Designing a minibinder against flagellar FliJ

The target is the flagellar FliJ protein from Planctomycetia.

Target sequence: MPARFVFTLEPVLDMRRRDEERCLRQVAELERQRLQITERVGSVQRGAAGDRQRLTAAMSPGTVDMAVVRMQAVASQHAVLRLQRAAIELAGVMHRIEAARLALQRATAARKALEIMRQKQRVAWARQQAQRETLEHEDLAVMRFGREPR

Starting binder: GMTEKQQQEHLAARFALHAHDVQFSPSPEAVRKAKRLLRENEGYELMPEVRVLYDLTREAADVVEAAA

Structure prediction before any mutation:
Amino acid sequence: MPARFVFTLEPVLDMRRRDEERCLRQVAELERQRLQITERVGSVQRGAAGDRQRLTAAMSPGTVDMAVVRMQAVASQHAVLRLQRAAIELAGVMHRIEAARLALQRATAARKALEIMRQKQRVAWARQQAQRETLEHEDLAVMRFGREPR
Amino acid sequence: GMTEKQQQEHLAARFALHAHDVQFSPSPEAVRKAKRLLRENEGYELMPEVRVLYDLTREAADVVEAAA
Repeated sequence: MPARFVFTLEPVLDMRRRDEERCLRQVAELERQRLQITERVGSVQRGAAGDRQRLTAAMSPGTVDMAVVRMQAVASQHAVLRLQRAAIELAGVMHRIEAARLALQRATAARKALEIMRQKQRVAWARQQAQRETLEHEDLAVMRFGREPR
Repeated sequence: GMTEKQQQEHLAARFALHAHDVQFSPSPEAVRKAKRLLRENEGYELMPEVRVLYDLTREAADVVEAAA
């Protein structure tokens, strides 16, 4: 029967793999949140550009429509508040991303450390298996054919 | 020709435009332009609705200037 390599810390390695996967999902989720905030900022900015164009058009020769001017001023104030809130939210998400990326880096390092240990043990075990098989073949050859005279 | 009311309505639109630019494209130039318009109309008797836009433009310019 072929001998098998057994790594006694395999359950710990499995736990570190799970930890690393959790950290990766957290980074991905926070990156999605960052993109959603960024898209919301772009939408508000495009709306503000449209409002500016409508106000500029309202200033063309002739009578200014004060209802348009008032509406644009209110919309601009609301848009500024939305951008300010988004900036605070984005800063918060960026801080959480930084922390989550550091946690991922640590989880990856922890997993790699155990994988290096397992690989070293596997190589050492394989070398011992090859040595044992060589000695067994030499013993069997001696038994079958007797000792060769020098 | 424009009446007094029409002149103030155009002025209100100019205040709103400069306030918008200060808020969404803040720059030393945008603040300077907004403040120049405010100075040109300092002491001018503005209709109440136009005064609101004057005050908004001044506040927006002051906030951006203080942040610089």

All structures here are computed, and every effect on binding is a judgement from a model's assessment of the interface, not a measurement.

1. With D21L, the modelled interaction gets weaker. Asp21, on the binder's first helix, lies against the target's Arg52 and forms a salt bridge with it. Leucine is similar in size but uncharged, and the model can no longer place the binder with confidence. The lost charge pair is the likely cause. The starting design remains the incumbent, the best so far.

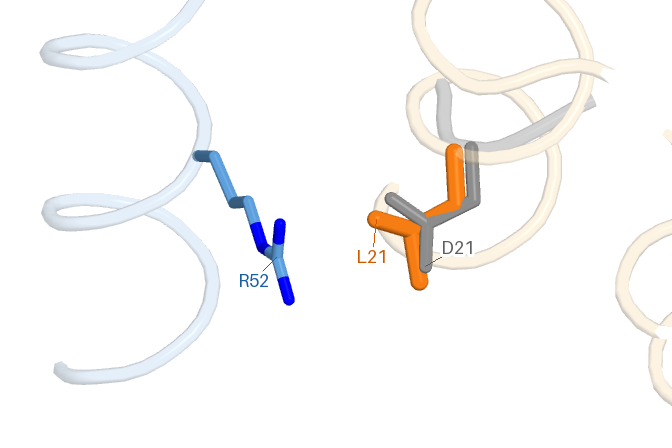
D21L beside the target's Arg52, with the old side chain in gray, the new one in orange and the target in blue. These views use one predicted model apiece and draw its polar contacts as dashes; the description keeps to bonds found in a majority of the models.

2. E40R leaves the predicted interaction essentially unchanged. Position 40 is on the binder's second helix, and neither glutamate nor arginine makes lasting contact with the target there, which probably explains why a charge reversal matters so little. The mutation is not kept.

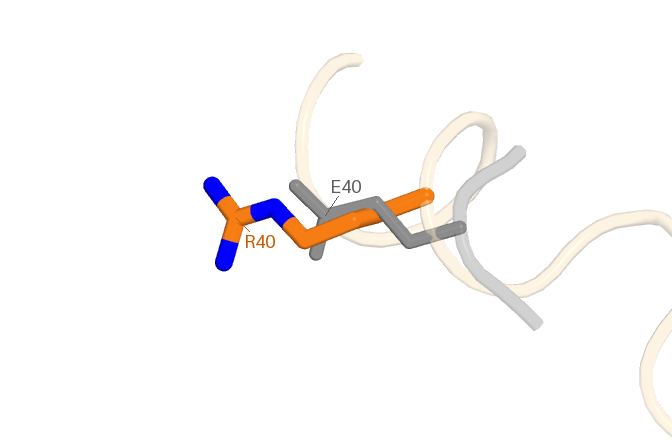
E40R, with no target residue near enough to be drawn.

3. For E9D+L17I+E49R, the predicted effect is strongly negative. In the incumbent, Glu9 rests on the target's Val64 and Met66, Leu17 on its Arg52 and Met59, and Glu49, on the third helix, pairs with its Arg70. The variant has no reliable bound position. Putting a positive charge opposite Arg70 is a plausible culprit, but the shorter aspartate and the β-branched isoleucine could also contribute.

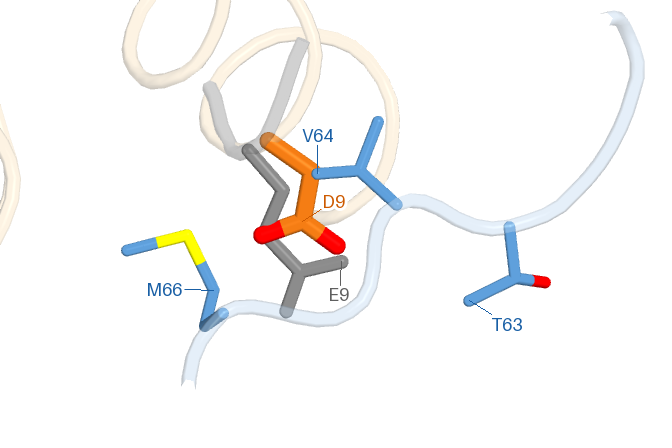
E9D near the target's Thr63, Val64 and Met66, with the variant overlaid on the earlier design's pose.

4. V52A makes the modelled interaction stronger. Neither valine nor alanine at this position on the binder's third helix touches the target consistently, so the contacts do not explain the gain. Alanine favors helices more than valine does, and might help the binder settle into its shape. This variant becomes the incumbent.

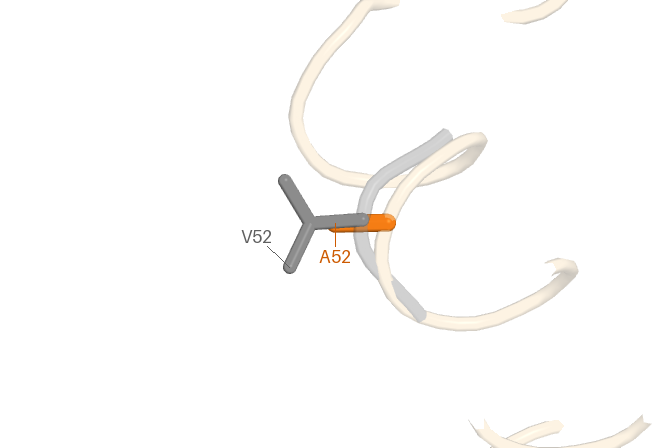
V52A, which has no target residue close enough to show.

5. A13I+D21E+F24W has a large negative predicted effect. All three sites are on the first helix: Ala13 meets the target's Met59, Asp21 pairs with its Arg52, and Phe24 covers its Ala48, Ser76, Ala79, Val80 and Leu83. Each replacement is bigger, and the model finds no convincing way to dock the variant. Crowding is a reasonable guess, though no single mutation can be blamed.

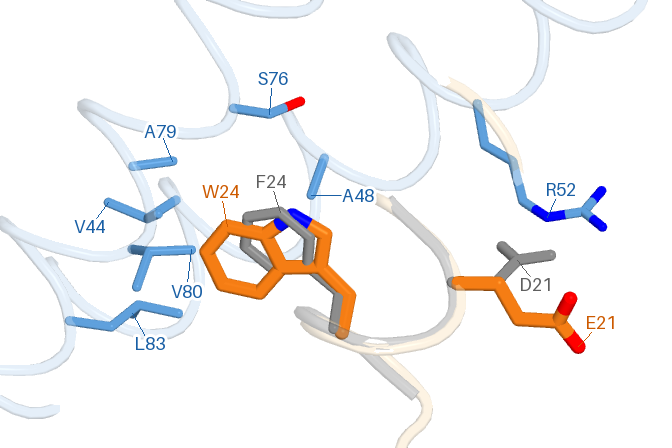
F24W and D21E, overlaid on the earlier design's pose, with the target's Val44, Ala48, Arg52, Ser76, Ala79, Val80 and Leu83.

6. The modelled interaction weakens with L17F+D21E+Q23W. On the first helix, Phe17 keeps leucine's contacts with the target's Arg52, Leu55 and Met59, Glu21 preserves the salt bridge to Arg52, and Trp23 touches the target's Val80 as glutamine did. The binder even gains contacts with the target's Leu55, Ala58 and Pro61. These contacts do not account for the loss, and they show that touching more of the target need not improve a design.

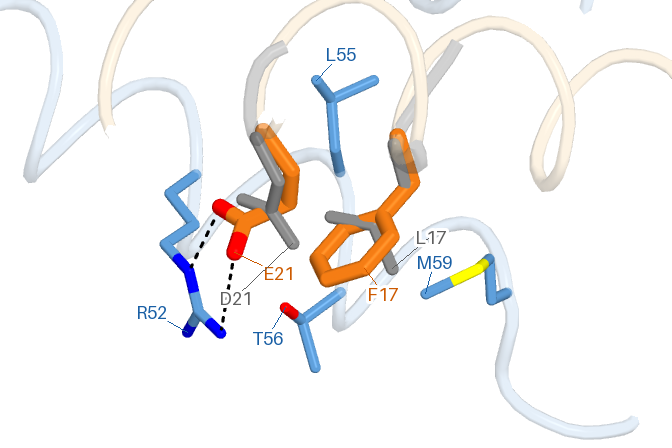
L17F and D21E alongside the target's Arg52, Leu55, Thr56 and Met59.

7. E49F makes the modelled interaction much weaker. The incumbent's Glu49 lies against the target's Met66 and Arg70 and forms a salt bridge with the arginine. A phenyl ring could in principle sit against either side chain, but it offers no negative charge, and the binder's placement becomes uncertain. As a lone mutation, this supports the suspicion about position 49 raised by variant 3.

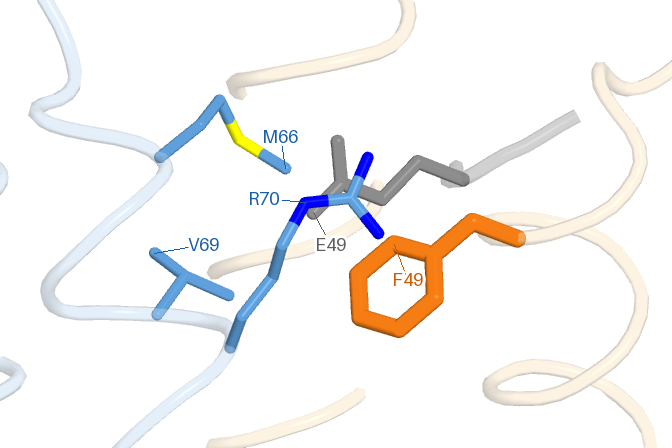
E49F with the target's Met66, Val69 and Arg70.

8. For E49Y, the predicted effect is sharply negative. Tyrosine brings a hydroxyl that could hydrogen bond to the target's Arg70, yet again no dependable pose emerges. A neutral polar group on a ring seems a poor substitute for the carboxylate.

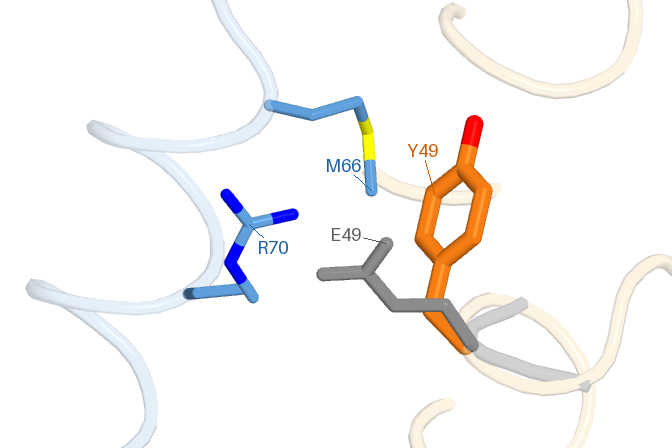
E49Y near the target's Met66 and Arg70, with the variant placed on the earlier design's pose.

9. R14K has a roughly neutral predicted effect. Arg14, on the first helix, rests against the target's Met59, whereas lysine keeps the positive charge but only grazes that residue. The contact appears to contribute little, and the incumbent stays.

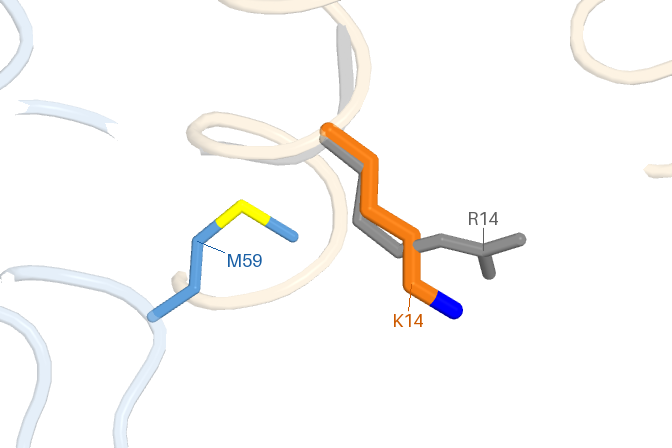
R14K next to the target's Met59.

10. With A16L+L17M+S25G, the predicted effect is positive. On the first helix, Ala16 touches only the target's Leu55, while leucine also reaches its Val69, Gln72 and Ala73. Met17 retains the contacts with the target's Arg52, Leu55 and Met59, and loop position 25 has no stable contact as either serine or glycine. Fuller packing against a largely nonpolar patch is an attractive explanation, but the three mutations are not tested separately. All three enter the incumbent.

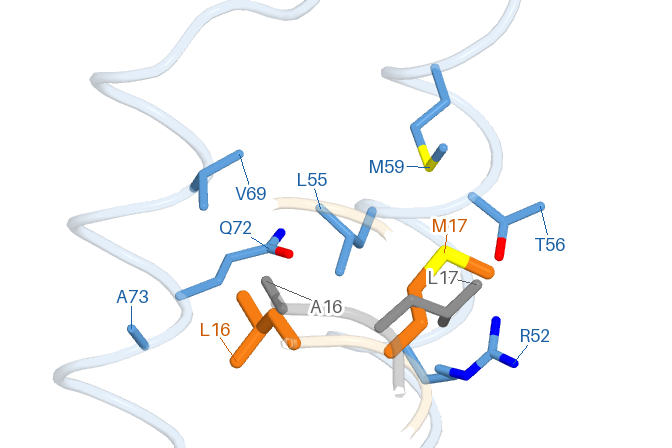
L17M and A16L among the target's Arg52, Leu55, Thr56, Met59, Val69, Gln72 and Ala73.

11. F24A strengthens the modelled interaction. At the end of the first helix, Phe24 lies across the target's Ala48, Ala79, Val80 and Leu83, whereas alanine meets only its Ala49. The binder's His20 gives up a hydrogen bond to the backbone of the target's Ala48, but gains one to its Gln72 and now lies against both Gln72 and Asp51. The binder's Ala12 and Leu16 lose touch with the target's Met66 and Ala73, respectively. Removing the ring may let the helix seat better, despite the hydrophobic contacts given up. The mutation is carried forward.

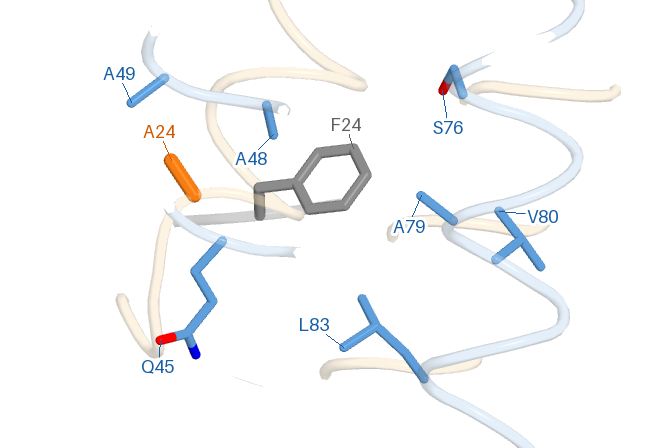
F24A with the target's Gln45, Ala48, Ala49, Ser76, Ala79, Val80 and Leu83.

12. Under G25H, the modelled interaction gets far weaker. The binder's Gly25 just brushes the target's Gln45, and histidine finds no regular partner. Elsewhere, the binder's Gln23 loses the target's Ser76 and its Leu56 loses Ala73 and Ser76, while its Met47 gains the target's Met66 and Arg70 and its Glu49 makes a backbone hydrogen bond with the target's Gln77. Since serine and glycine are both tolerated at position 25, a bulky residue may disturb the loop and shift the contacts around it.

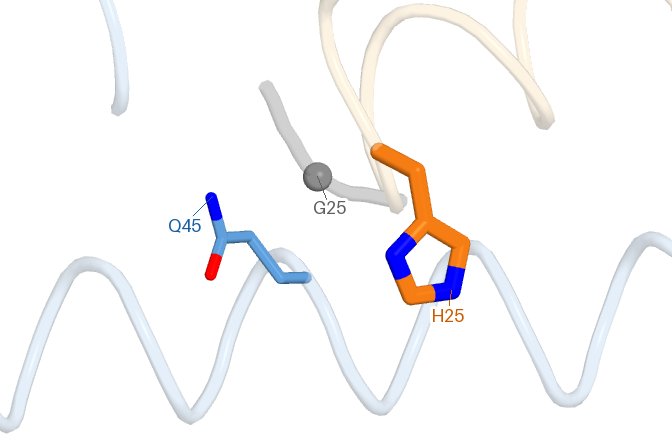
G25H near the target's Gln45.

13. L16V+L56M+A60D has a negative predicted effect, and the binder adopts a different pose. Val16 loses leucine's hold on the target's Leu55, Val69 and Gln72. On the third helix, Met56 meets the target's Gln45 in place of Ala73, Ser76 and Gln77. Ala60 only skims the target's Val80, and aspartate similarly skims Gln45, Val80 and Leu83. Valine may be too short, or a charge unwelcome near nonpolar residues, but the causes cannot be separated.

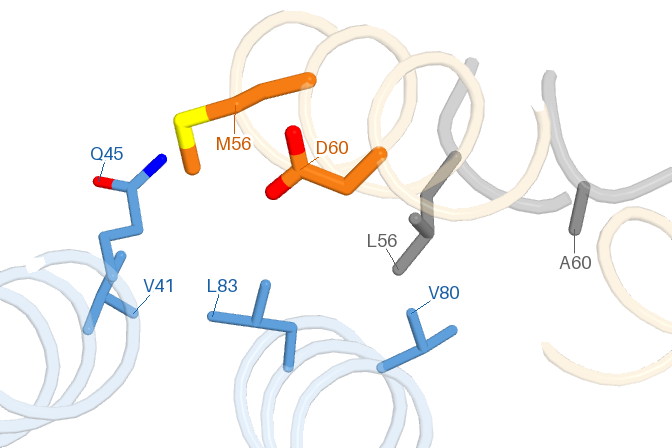
L56M and A60D with the target's Val41, Gln45, Val80 and Leu83, with the old binder overlaid on the new pose.

14. H10R+H20Q+L56Q produces no clear change in the modelled interaction. His10 touches the target's Gly62, Thr63 and Val64 in a loop, and arginine keeps only Val64. Gln20 preserves the hydrogen bond to the target's Gln72. Gln56 no longer rests on the target's Ser76, but hydrogen bonds to its Gln77 and to the backbone of its Ala73. Gains and losses may cancel, or each may be small. The incumbent is retained.

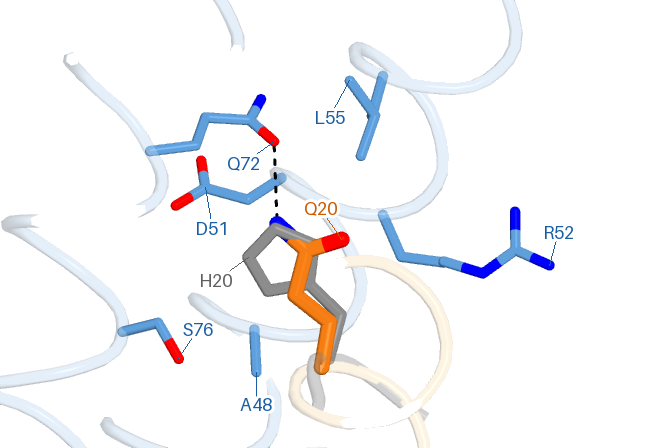
H20Q with the target's Ala48, Asp51, Arg52, Leu55, Gln72 and Ser76.

15. The predicted effect of E49L is heavily negative. Leucine removes the salt bridge to the target's Arg70, and the model cannot settle on a bound arrangement. Because leucine is much closer to glutamate in size than the aromatic residues are, the missing charge looks a better explanation than bulk.

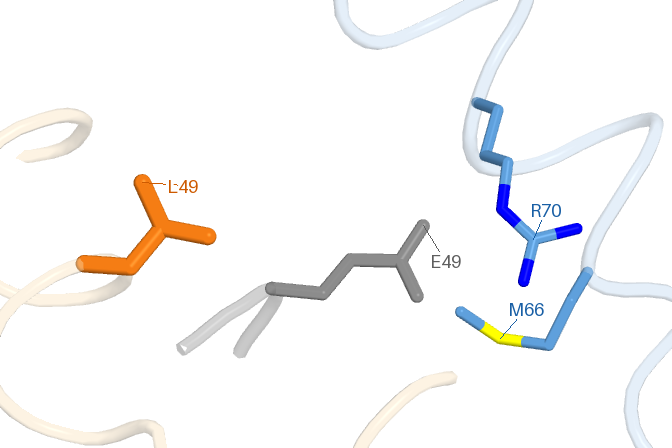
E49L near the target's Met66 and Arg70, with the variant superimposed on the earlier design's pose.

16. Q6R+E9R+L56M weakens the modelled interaction. On the first helix, position 6 still hardly reaches the target's Gly62, and position 9 still rests on its Met66. Met56 keeps leucine's contacts with the target's Ala73, Ser76 and Gln77. The binder's Leu16 and His20 even gain the target's Ala73 and Ser76, respectively, so the contacts leave the loss unexplained. Added positive charge may suit this arginine-rich target poorly, although methionine at position 56 appears in variant 13 too.

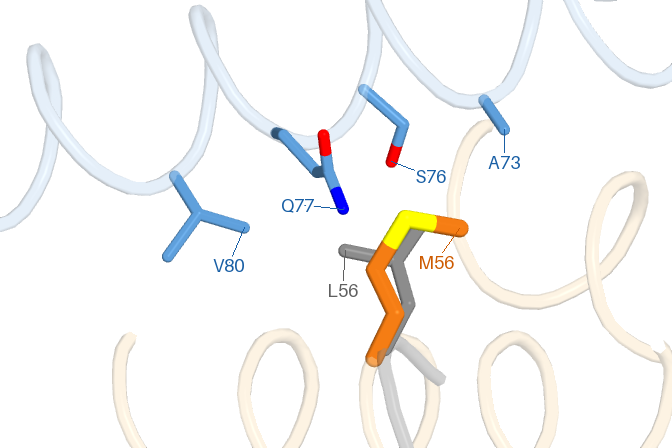
L56M with the target's Ala73, Ser76, Gln77 and Val80.

The best design overall is variant 11, which carries A16L+L17M+F24A+S25G+V52A. Its interface is modelled with confidence, and its predicted interaction is much stronger than that of the starting binder.

Final binder: GMTEKQQQEHLAARFLMHAHDVQAGPSPEAVRKAKRLLRENEGYELMPEVRALYDLTREAADVVEAAA

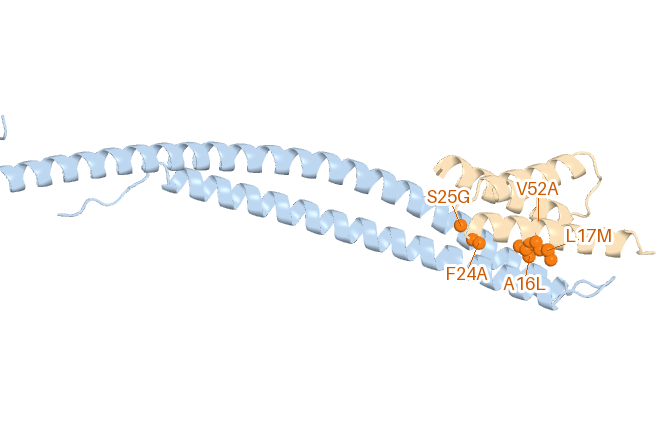
The whole final complex, with the target in pale blue, the binder in pale orange and side chains that differ from the start as orange spheres.

The predictions favor a binder that meets this target with its first and third helices and offers acidic partners to two target arginines: Asp21 for Arg52 and Glu49 for Arg70. The evidence is strongest at position 49, where every replacement tried is predicted to be very costly. Glutamate at position 21 can keep the salt bridge, but appears only in combinations that fare worse.

Along the first helix, the preferred design uses medium-sized hydrophobic side chains, with Leu16 against the target's Leu55, Val69 and Gln72, and Met17 against its Arg52, Leu55 and Met59. The binder's Glu9, His10 and Ala13 cover the target's stretch from Met59 to Met66. Polar side chains at binder positions 20 and 23 hydrogen bond to the target's Gln72 and Ser76, with histidine or glutamine able to do so at 20. On the third helix, Leu56 lies against the target's Ala73, Ser76 and Gln77, while Glu59 and Val63 reach its Val80, Leu83 and Gln84.

The predictions also favor small residues at binder positions 24, 25 and 52. They argue against removing either salt bridge or adding bulk at 24 and 25, and, more tentatively, against shortening Leu16 or adding arginines at 6 and 9.